The site on this Paraburkholderia protein, an antitoxin Xre/MbcA/ParS-like toxin-binding domain-containing protein, posed a mixed chemical problem. Its helices presented tryptophans and aliphatic side chains, while the adjoining loops offered amides, a phenylalanine and exposed backbone. A binder had to cover the greasy surface without stranding the polar groups beside it.

Target sequence: MNDATIQTLVAVALTAQDGSGEQALRALADGCGLVAQVQTMVDESGNPAGFDASGWTCTWLMQSNPALGGQRPVGYLTTQDGRDRIANLLATAQSGAYG

Starting nanobody (VHH): EVKLVESGGGLVQPGGSLRLSCAASGFNFQFYNMGWYRQTPGKQRDLVADIIGFDTTNYGDSVKGRFTISRDNTKNTVYLQMNSLKPEDTAVYYCAARGVFHGEYDYWGQGTQVTVSS

The predicted pose of the binder on its target:
Amino acid sequence: MNDATIQTLVAVALTAQDGSGEQALRALADGCGLVAQVQTMVDESGNPAGFDASGWTCTWLMQSNPALGGQRPVGYLTTQDGRDRIANLLATAQSGAYG
Amino acid sequence: EVKLVESGGGLVQPGGSLRLSCAASGFNFQFYNMGWYRQTPGKQRDLVADIIGFDTTNYGDSVKGRFTISRDNTKNTVYLQMNSLKPEDTAVYYCAARGVFHGEYDYWGQGTQVTVSS
């Protein structure tokens, strides 16, 4: 998925008030490899079924995040550096390190 | 430092209601499943309710339909609304946090006493 396509999807996810915003967000979460990363992390933790990796990732991307100065992760996806930062932020959740 | 601080417990008549709160600090709340457990003397802690991720809820059979768990990520707080309380609900109620990518609970609160007396 190229940067121009990602930028378009981010704009739709942030502005649409119908199902197209939700579809754009799912396409971002999948296409940037974040749902796969979350699913892998859940599988490695030994947590059983009942965790919705796609739904969790979509919701998380739209939440204000203190580690990002209160900004939403979805806004970082428009650049490769931003995508790397978001993937790294997710990875910190698996380590259990908190300070 | 990580803290889970329960509040809202107390003495209530059967049929009454209480709302428990658990204020969390010292970790990224968005990455944690949150739950409420209860314990009576001499018994193990029992699941009352948990919320997996942001909005998937599970309840113990004995509280289903009477208790509601919710979370507010802007306040780093998880709640337990307890309605139609029965004497059997008397216990110490504990807040617990488990990383969404962890197999075991990482943190437990100190507990808050709920007493339902007829």

All structures and outcomes were computed rather than measured, with each mutation judged by how the predicted interface scored. Numbering runs sequentially along each chain and follows no antibody scheme.

At the start, the binder's Gln30 and Phe31 in CDR1 and Phe54 in CDR2 gathered around target Trp60. In CDR3, Val100 and Phe101 met target Trp56 and its neighbours, and His102 hydrogen-bonded to the backbone of target Gln94.

## Candidate 1: position 107

Mutating Tyr107 to Val in CDR3 left the score about level with the starting design. Neither side chain made lasting contact with the target, which probably explains why losing the ring mattered so little. Tyr107 was retained.

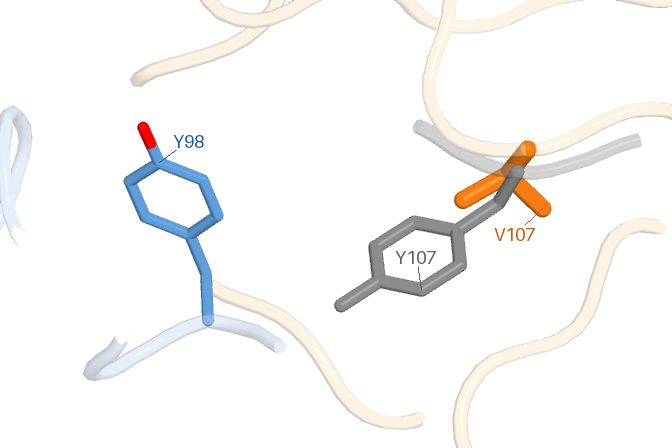
Binder Tyr107 to Val is shown with target Tyr98, with the old side chain gray, the new one orange and the target blue. The close-ups each come from a single predicted structure, whose polar contacts are dashed; the description keeps to bonds found in a majority of the models.

## Candidate 2: position 100

Val100 to Trp, in CDR3, scored far below the starting design. Valine had rested against target Phe51 and Trp56, whereas the mutant could not be placed reliably. The space beside those rings may have been too small for an indole.

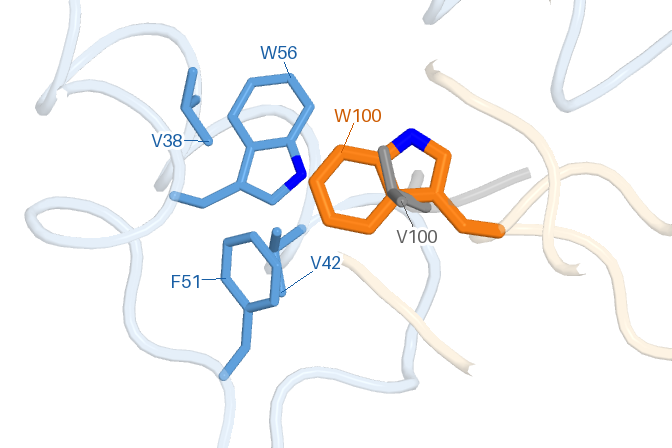
Binder Val100 to Trp is shown with target Val38, Val42, Phe51 and Trp56.

## Candidate 3: position 101

With Phe101 to Met in CDR3, the nanobody was expected to be a much weaker binder. The phenyl ring had nestled among target Val38, Met41, Val42, Trp56, Ala93 and Gln94, and no dependable complex emerged without it. Methionine is also hydrophobic, but its flexible chain probably could not replace a broad, rigid ring.

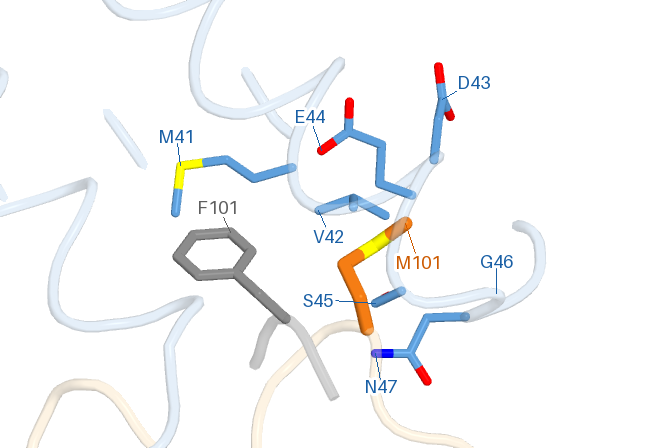
Binder Phe101 to Met is overlaid on the earlier pose, beside target Met41 through Asn47.

## Candidate 4: position 103

Gly103 to Pro, also in CDR3, scored above the starting design and was carried forward. Glycine had only grazed target Ser45 and Asn47. Proline packed against that serine, and binder His102 gained a backbone-to-backbone hydrogen bond with it. Added surface and a stiffer loop may both have helped.

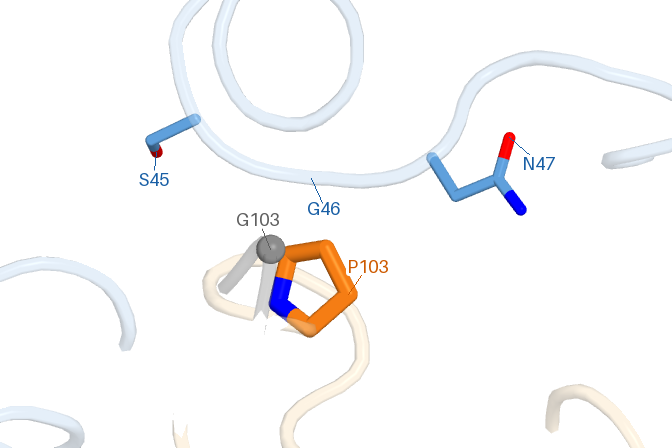
Binder Gly103 to Pro appears with target Ser45, Gly46 and Asn47.

## Candidate 5: positions 53 and 105

Gly53 to Tyr in CDR2, paired with Tyr105 to Trp in CDR3, was far inferior by the score to the best design so far. The new tyrosine reached target Phe51 and Trp56, where glycine had only brushed the latter, and position 105 had no stable contact either way.

The binder shifted, however: its Gln30 lost contacts with target Trp60 and Ser64, and its Val100 left target Phe51. Bulk at position 53 may have displaced it, though neither mutation was tested alone.

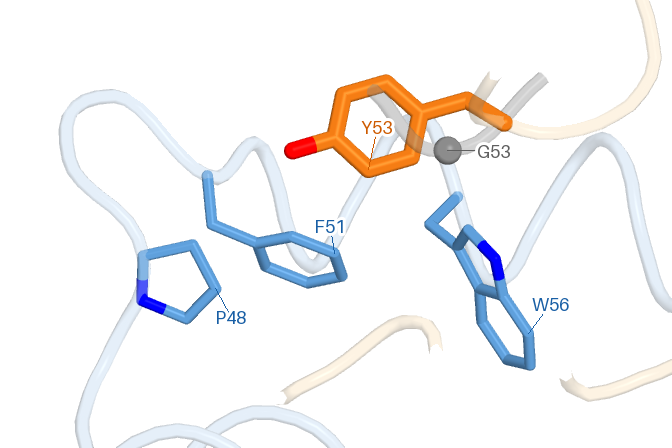
Binder Gly53 to Tyr appears with target Pro48, Phe51 and Trp56.

## Candidate 6: position 30

Gln30 to Leu in CDR1 was expected to give a stronger binder, and this became the best design so far. Glutamine had hydrogen-bonded to target Trp60, Asn65 and the backbone of Ser64. Leucine gave up those bonds and lay against target Trp60 and Gln63, while binder Phe31 gained contact with target Leu90. Hydrogen bonds must compete with water, so nonpolar packing may have been worth more here.

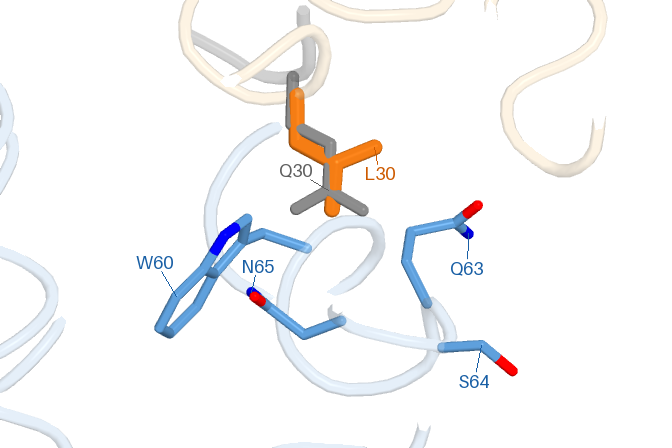
Binder Gln30 to Leu is drawn with target Trp60, Gln63, Ser64 and Asn65.

## Candidate 7: positions 32 and 102

Together, Tyr32 to Phe in CDR1 and His102 to Lys in CDR3 scored far below the best design so far. Phe32 found a new contact with target Gly96. Lysine only skimmed the surface, however, losing histidine's backbone bond to target Ser45 and its packing against target Ala97. Among other rearrangements, binder framework residue Asn73 lost a hydrogen bond to target Gln63. Looser anchoring of CDR3 is a plausible cause, but the two mutations' effects could not be separated.

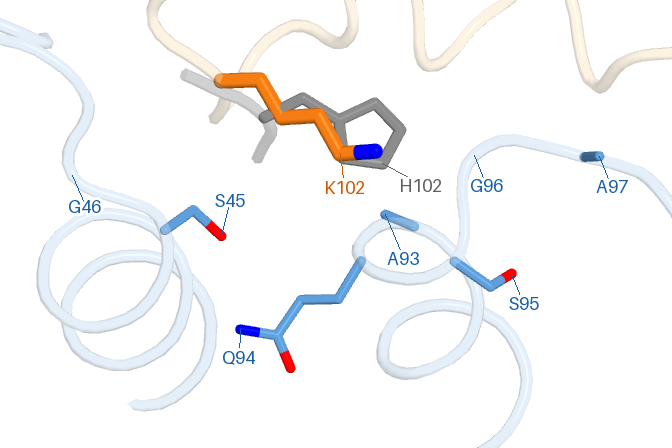
Binder His102 to Lys is drawn with target Ser45, Gly46 and Ala93 through Ala97.

## Candidate 8: position 101

Phe101 to Ile was far inferior by the score. Phenylalanine had occupied the hydrophobic patch around target Val38, Met41 and Trp56, with a backbone hydrogen bond to target Ser45. The mutant had no convincing placement, suggesting that a shorter, branched side chain could not span the patch.

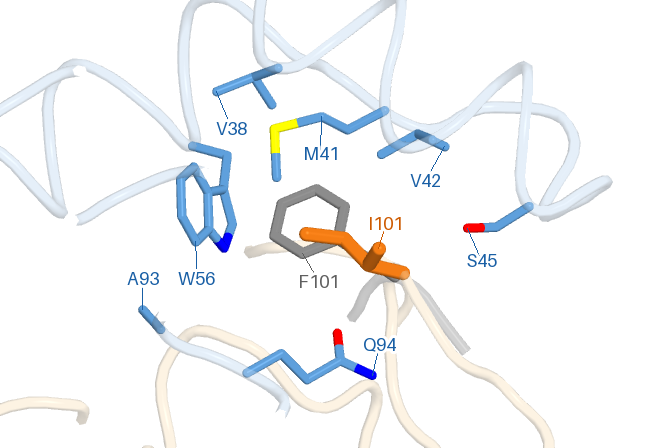
Binder Phe101 to Ile is shown among target Val38, Met41, Val42, Ser45, Trp56, Ala93 and Gln94.

## Candidate 9: position 30

A much weaker binder was predicted for Leu30 to Arg. Leucine had leaned on target Trp60 and Gln63, but with arginine the arrangement of the complex became uncertain. A long, charged side chain was probably costly to fit and partly bury there.

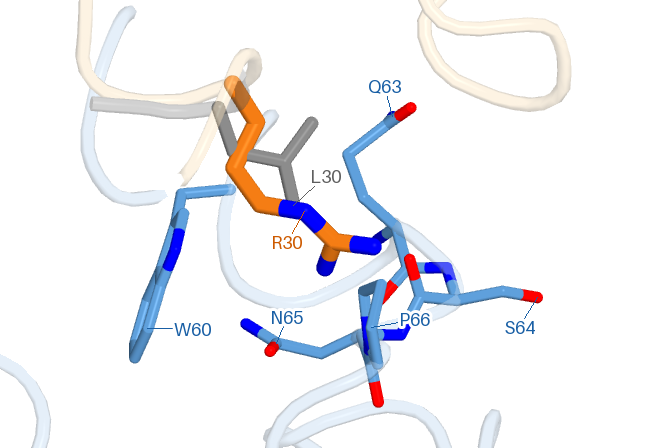
Binder Leu30 to Arg is overlaid on the earlier pose, beside target Trp60 and Gln63 through Pro66.

## Candidate 10: position 100

Val100 to Tyr scored far below the best design so far. Valine had touched target Phe51, and tyrosine left the binder without a trustworthy pose. As with tryptophan, the likely difficulty was too little room for an aromatic ring.

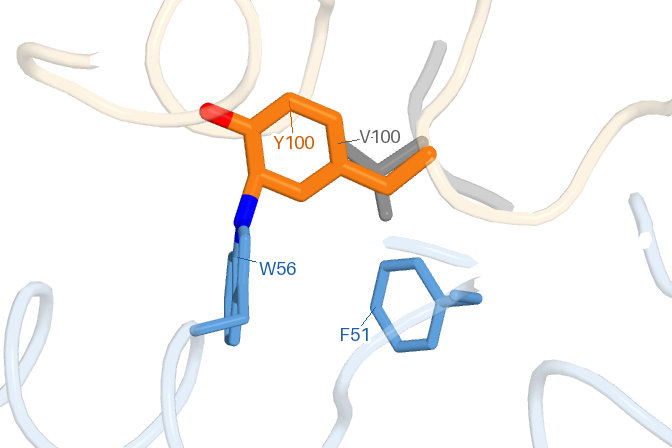
Binder Val100 to Tyr is shown beside target Phe51 and Trp56.

## Candidate 11: position 30

Changing Leu30 to Val made the design far inferior by the score. Packing against target Trp60 and Gln63 gave way to a glancing contact with target Trp56. Binder Ile52 picked up target Phe51, but binder Asn73 lost its hydrogen bond to target Gln63. Valine is shorter and branches closer to the backbone, so it probably lacked the necessary reach.

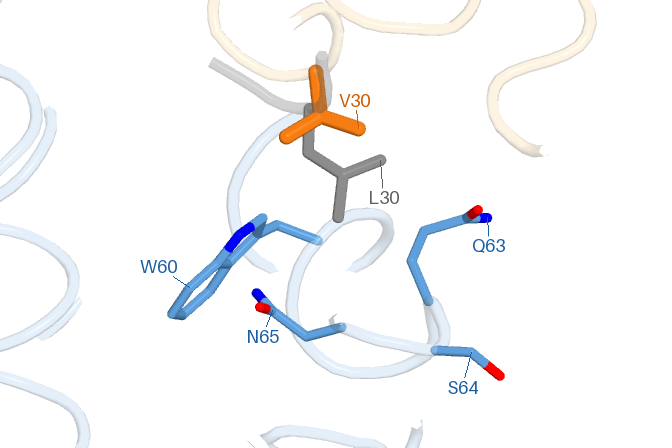
Binder Leu30 to Val appears with target Trp60, Gln63, Ser64 and Asn65.

## Candidate 12: positions 57 and 103

Thr57 to Leu in CDR2, combined with Pro103 to Asn in CDR3, scored above the best design so far, and both mutations were kept. Position 57 had no persistent target contact before or after. Proline by then only grazed target Ser45, whereas asparagine made a backbone-to-backbone hydrogen bond with it and packed against target Gly46.

Elsewhere, binder Phe31, Phe54 and Val100 gained contacts with target Leu89, Gln63 and Trp56, respectively. In exchange, binder Leu30 left target Trp60, binder Val100 left target Phe51, and binder His102 lost its backbone bond to target Ser45. The contacts point toward position 103, but a contribution from Leu57 could not be excluded.

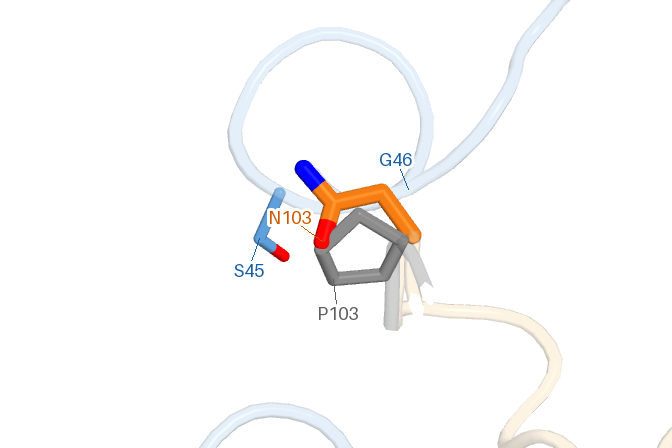
Binder Pro103 to Asn appears beside target Ser45 and Gly46.

## Candidate 13: position 101

The Phe101 to Leu mutant was expected to be a much weaker binder. Phenylalanine had combined its hydrophobic contacts with backbone hydrogen bonds to target Ser45 and Gly46, while leucine yielded no reliable complex. Another nonaromatic replacement falling short strengthened the inference that the ring's size and flatness mattered.

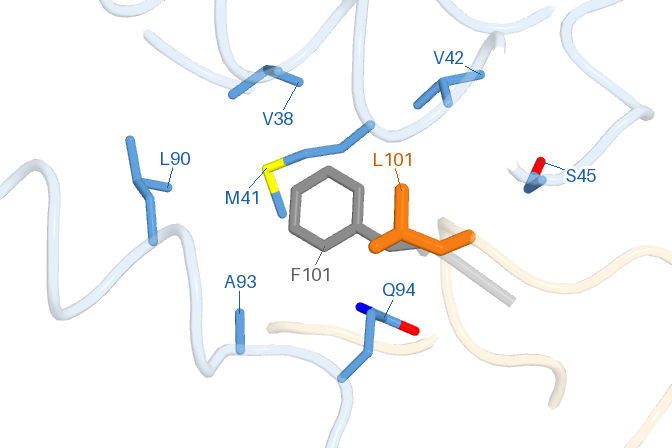
Binder Phe101 to Leu is drawn among target Val38, Met41, Val42, Ser45, Leu90, Ala93 and Gln94.

## Candidate 14: position 103

Lengthening Asn103 to Gln put the score far below that of the best design so far. Glutamine still touched target Gly46 and hydrogen-bonded to its backbone, but the backbone bond to target Ser45 disappeared. Binder Phe101 also lost its backbone bond to target Gly46, while gaining contact with target Phe51. One extra methylene apparently upset the pairing of the two loops.

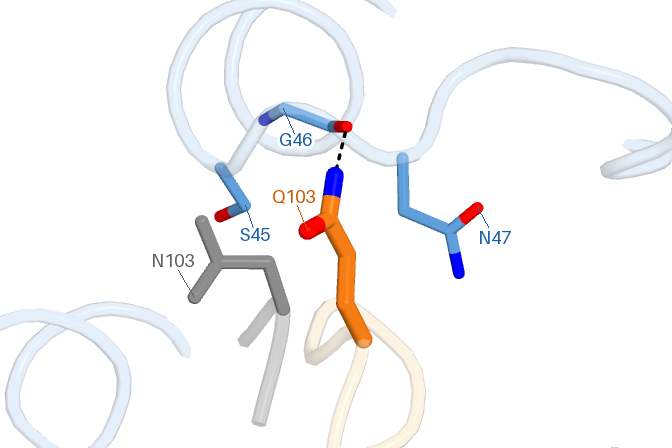
Binder Asn103 to Gln is drawn with target Ser45, Gly46 and Asn47.

## Candidate 15: positions 30 and 101

Leu30 to Trp with Phe101 to Ile was far inferior by the score. Leucine had contacted target Gln63 and Asn65, and phenylalanine had filled the hydrophobic patch, but the double mutant could not be positioned with confidence. Because the isoleucine mutation alone had already been very damaging, this revealed little about tryptophan at position 30.

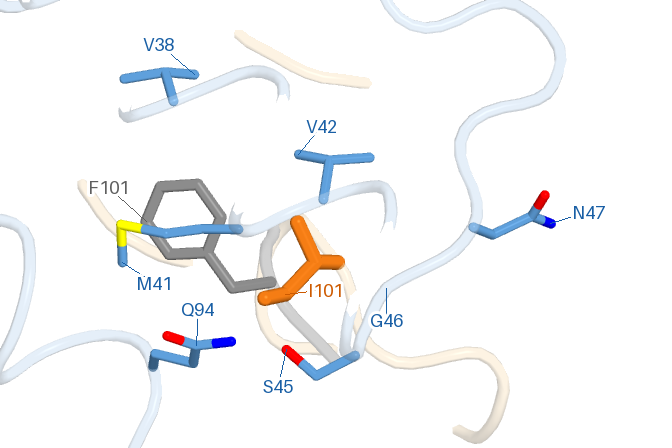
Binder Phe101 to Ile is overlaid on the earlier pose, with target Val38, Met41, Val42, Ser45 through Asn47, and Gln94.

## Candidate 16: position 98

Arg98 to Lys in CDR3 scored about the same as the best design so far and was not adopted. Arginine had only brushed target Asn47, and lysine made no consistent contact. The swap preserved the charge and seemingly sacrificed little.

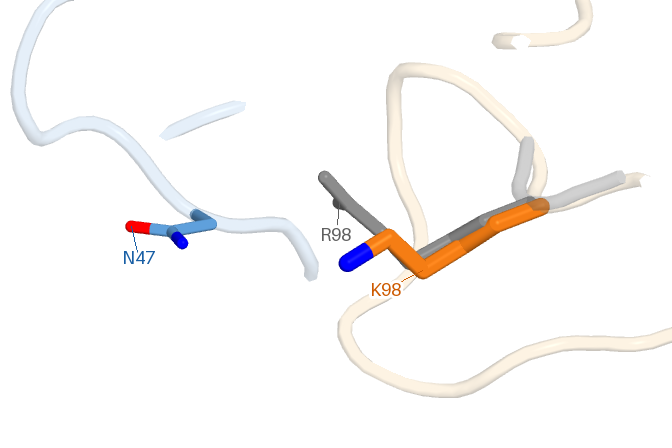
Binder Arg98 to Lys is shown near target Asn47.

## The final design and what the target wants

The best design overall was candidate 12: EVKLVESGGGLVQPGGSLRLSCAASGFNFLFYNMGWYRQTPGKQRDLVADIIGFDTLNYGDSVKGRFTISRDNTKNTVYLQMNSLKPEDTAVYYCAARGVFHNEYDYWGQGTQVTVSS

It differed from the start by Gln30 to Leu, Thr57 to Leu and Gly103 to Asn. It scored far above the starting nanobody, and its interface was predicted with confidence.

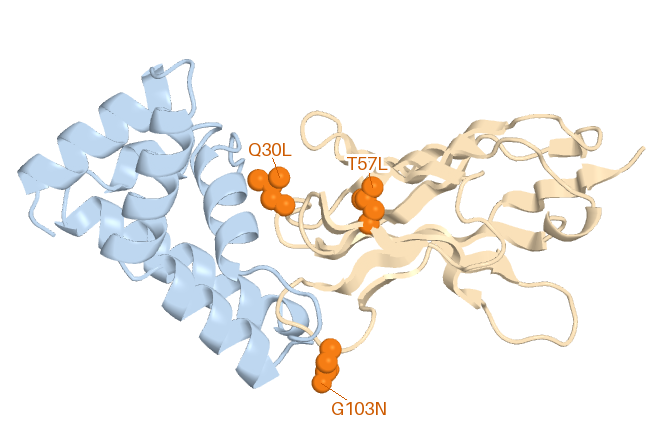
The whole final complex is shown with the target pale blue, the binder pale orange and the side chains that differ from the start as orange spheres.

The predictions favored an aromatic core. Binder Phe101 covered target Val38, Met41, Val42, Trp56, Ala93 and Gln94, and Met, Ile and Leu were all poor substitutes. Binder Phe31 and Phe54 both lay against target Trp56 and Trp60, although neither was tested by mutation.

Around that core, the predictions favored closely sized side chains: a small valine at binder position 100 over Trp or Tyr, and leucine at position 30 over Gln, Val or Arg. At the polar edge, they favored CDR3 backbone pairing with target Ser45 and Gly46, best achieved with Asn103 in a design that also carried Leu57. Hydrogen bonds from binder His102 to target Gln94 and from binder Asn73 to target Gln63 completed the rim.

By these predictions, the changes to avoid in the binder are removing the ring at 101, adding aromatic bulk at 100, shortening or positively charging 30, and lengthening Asn103. The paired mutations at 53 and 105 and at 32 and 102 also warrant caution, while the single swaps at 98 and 107 made little difference.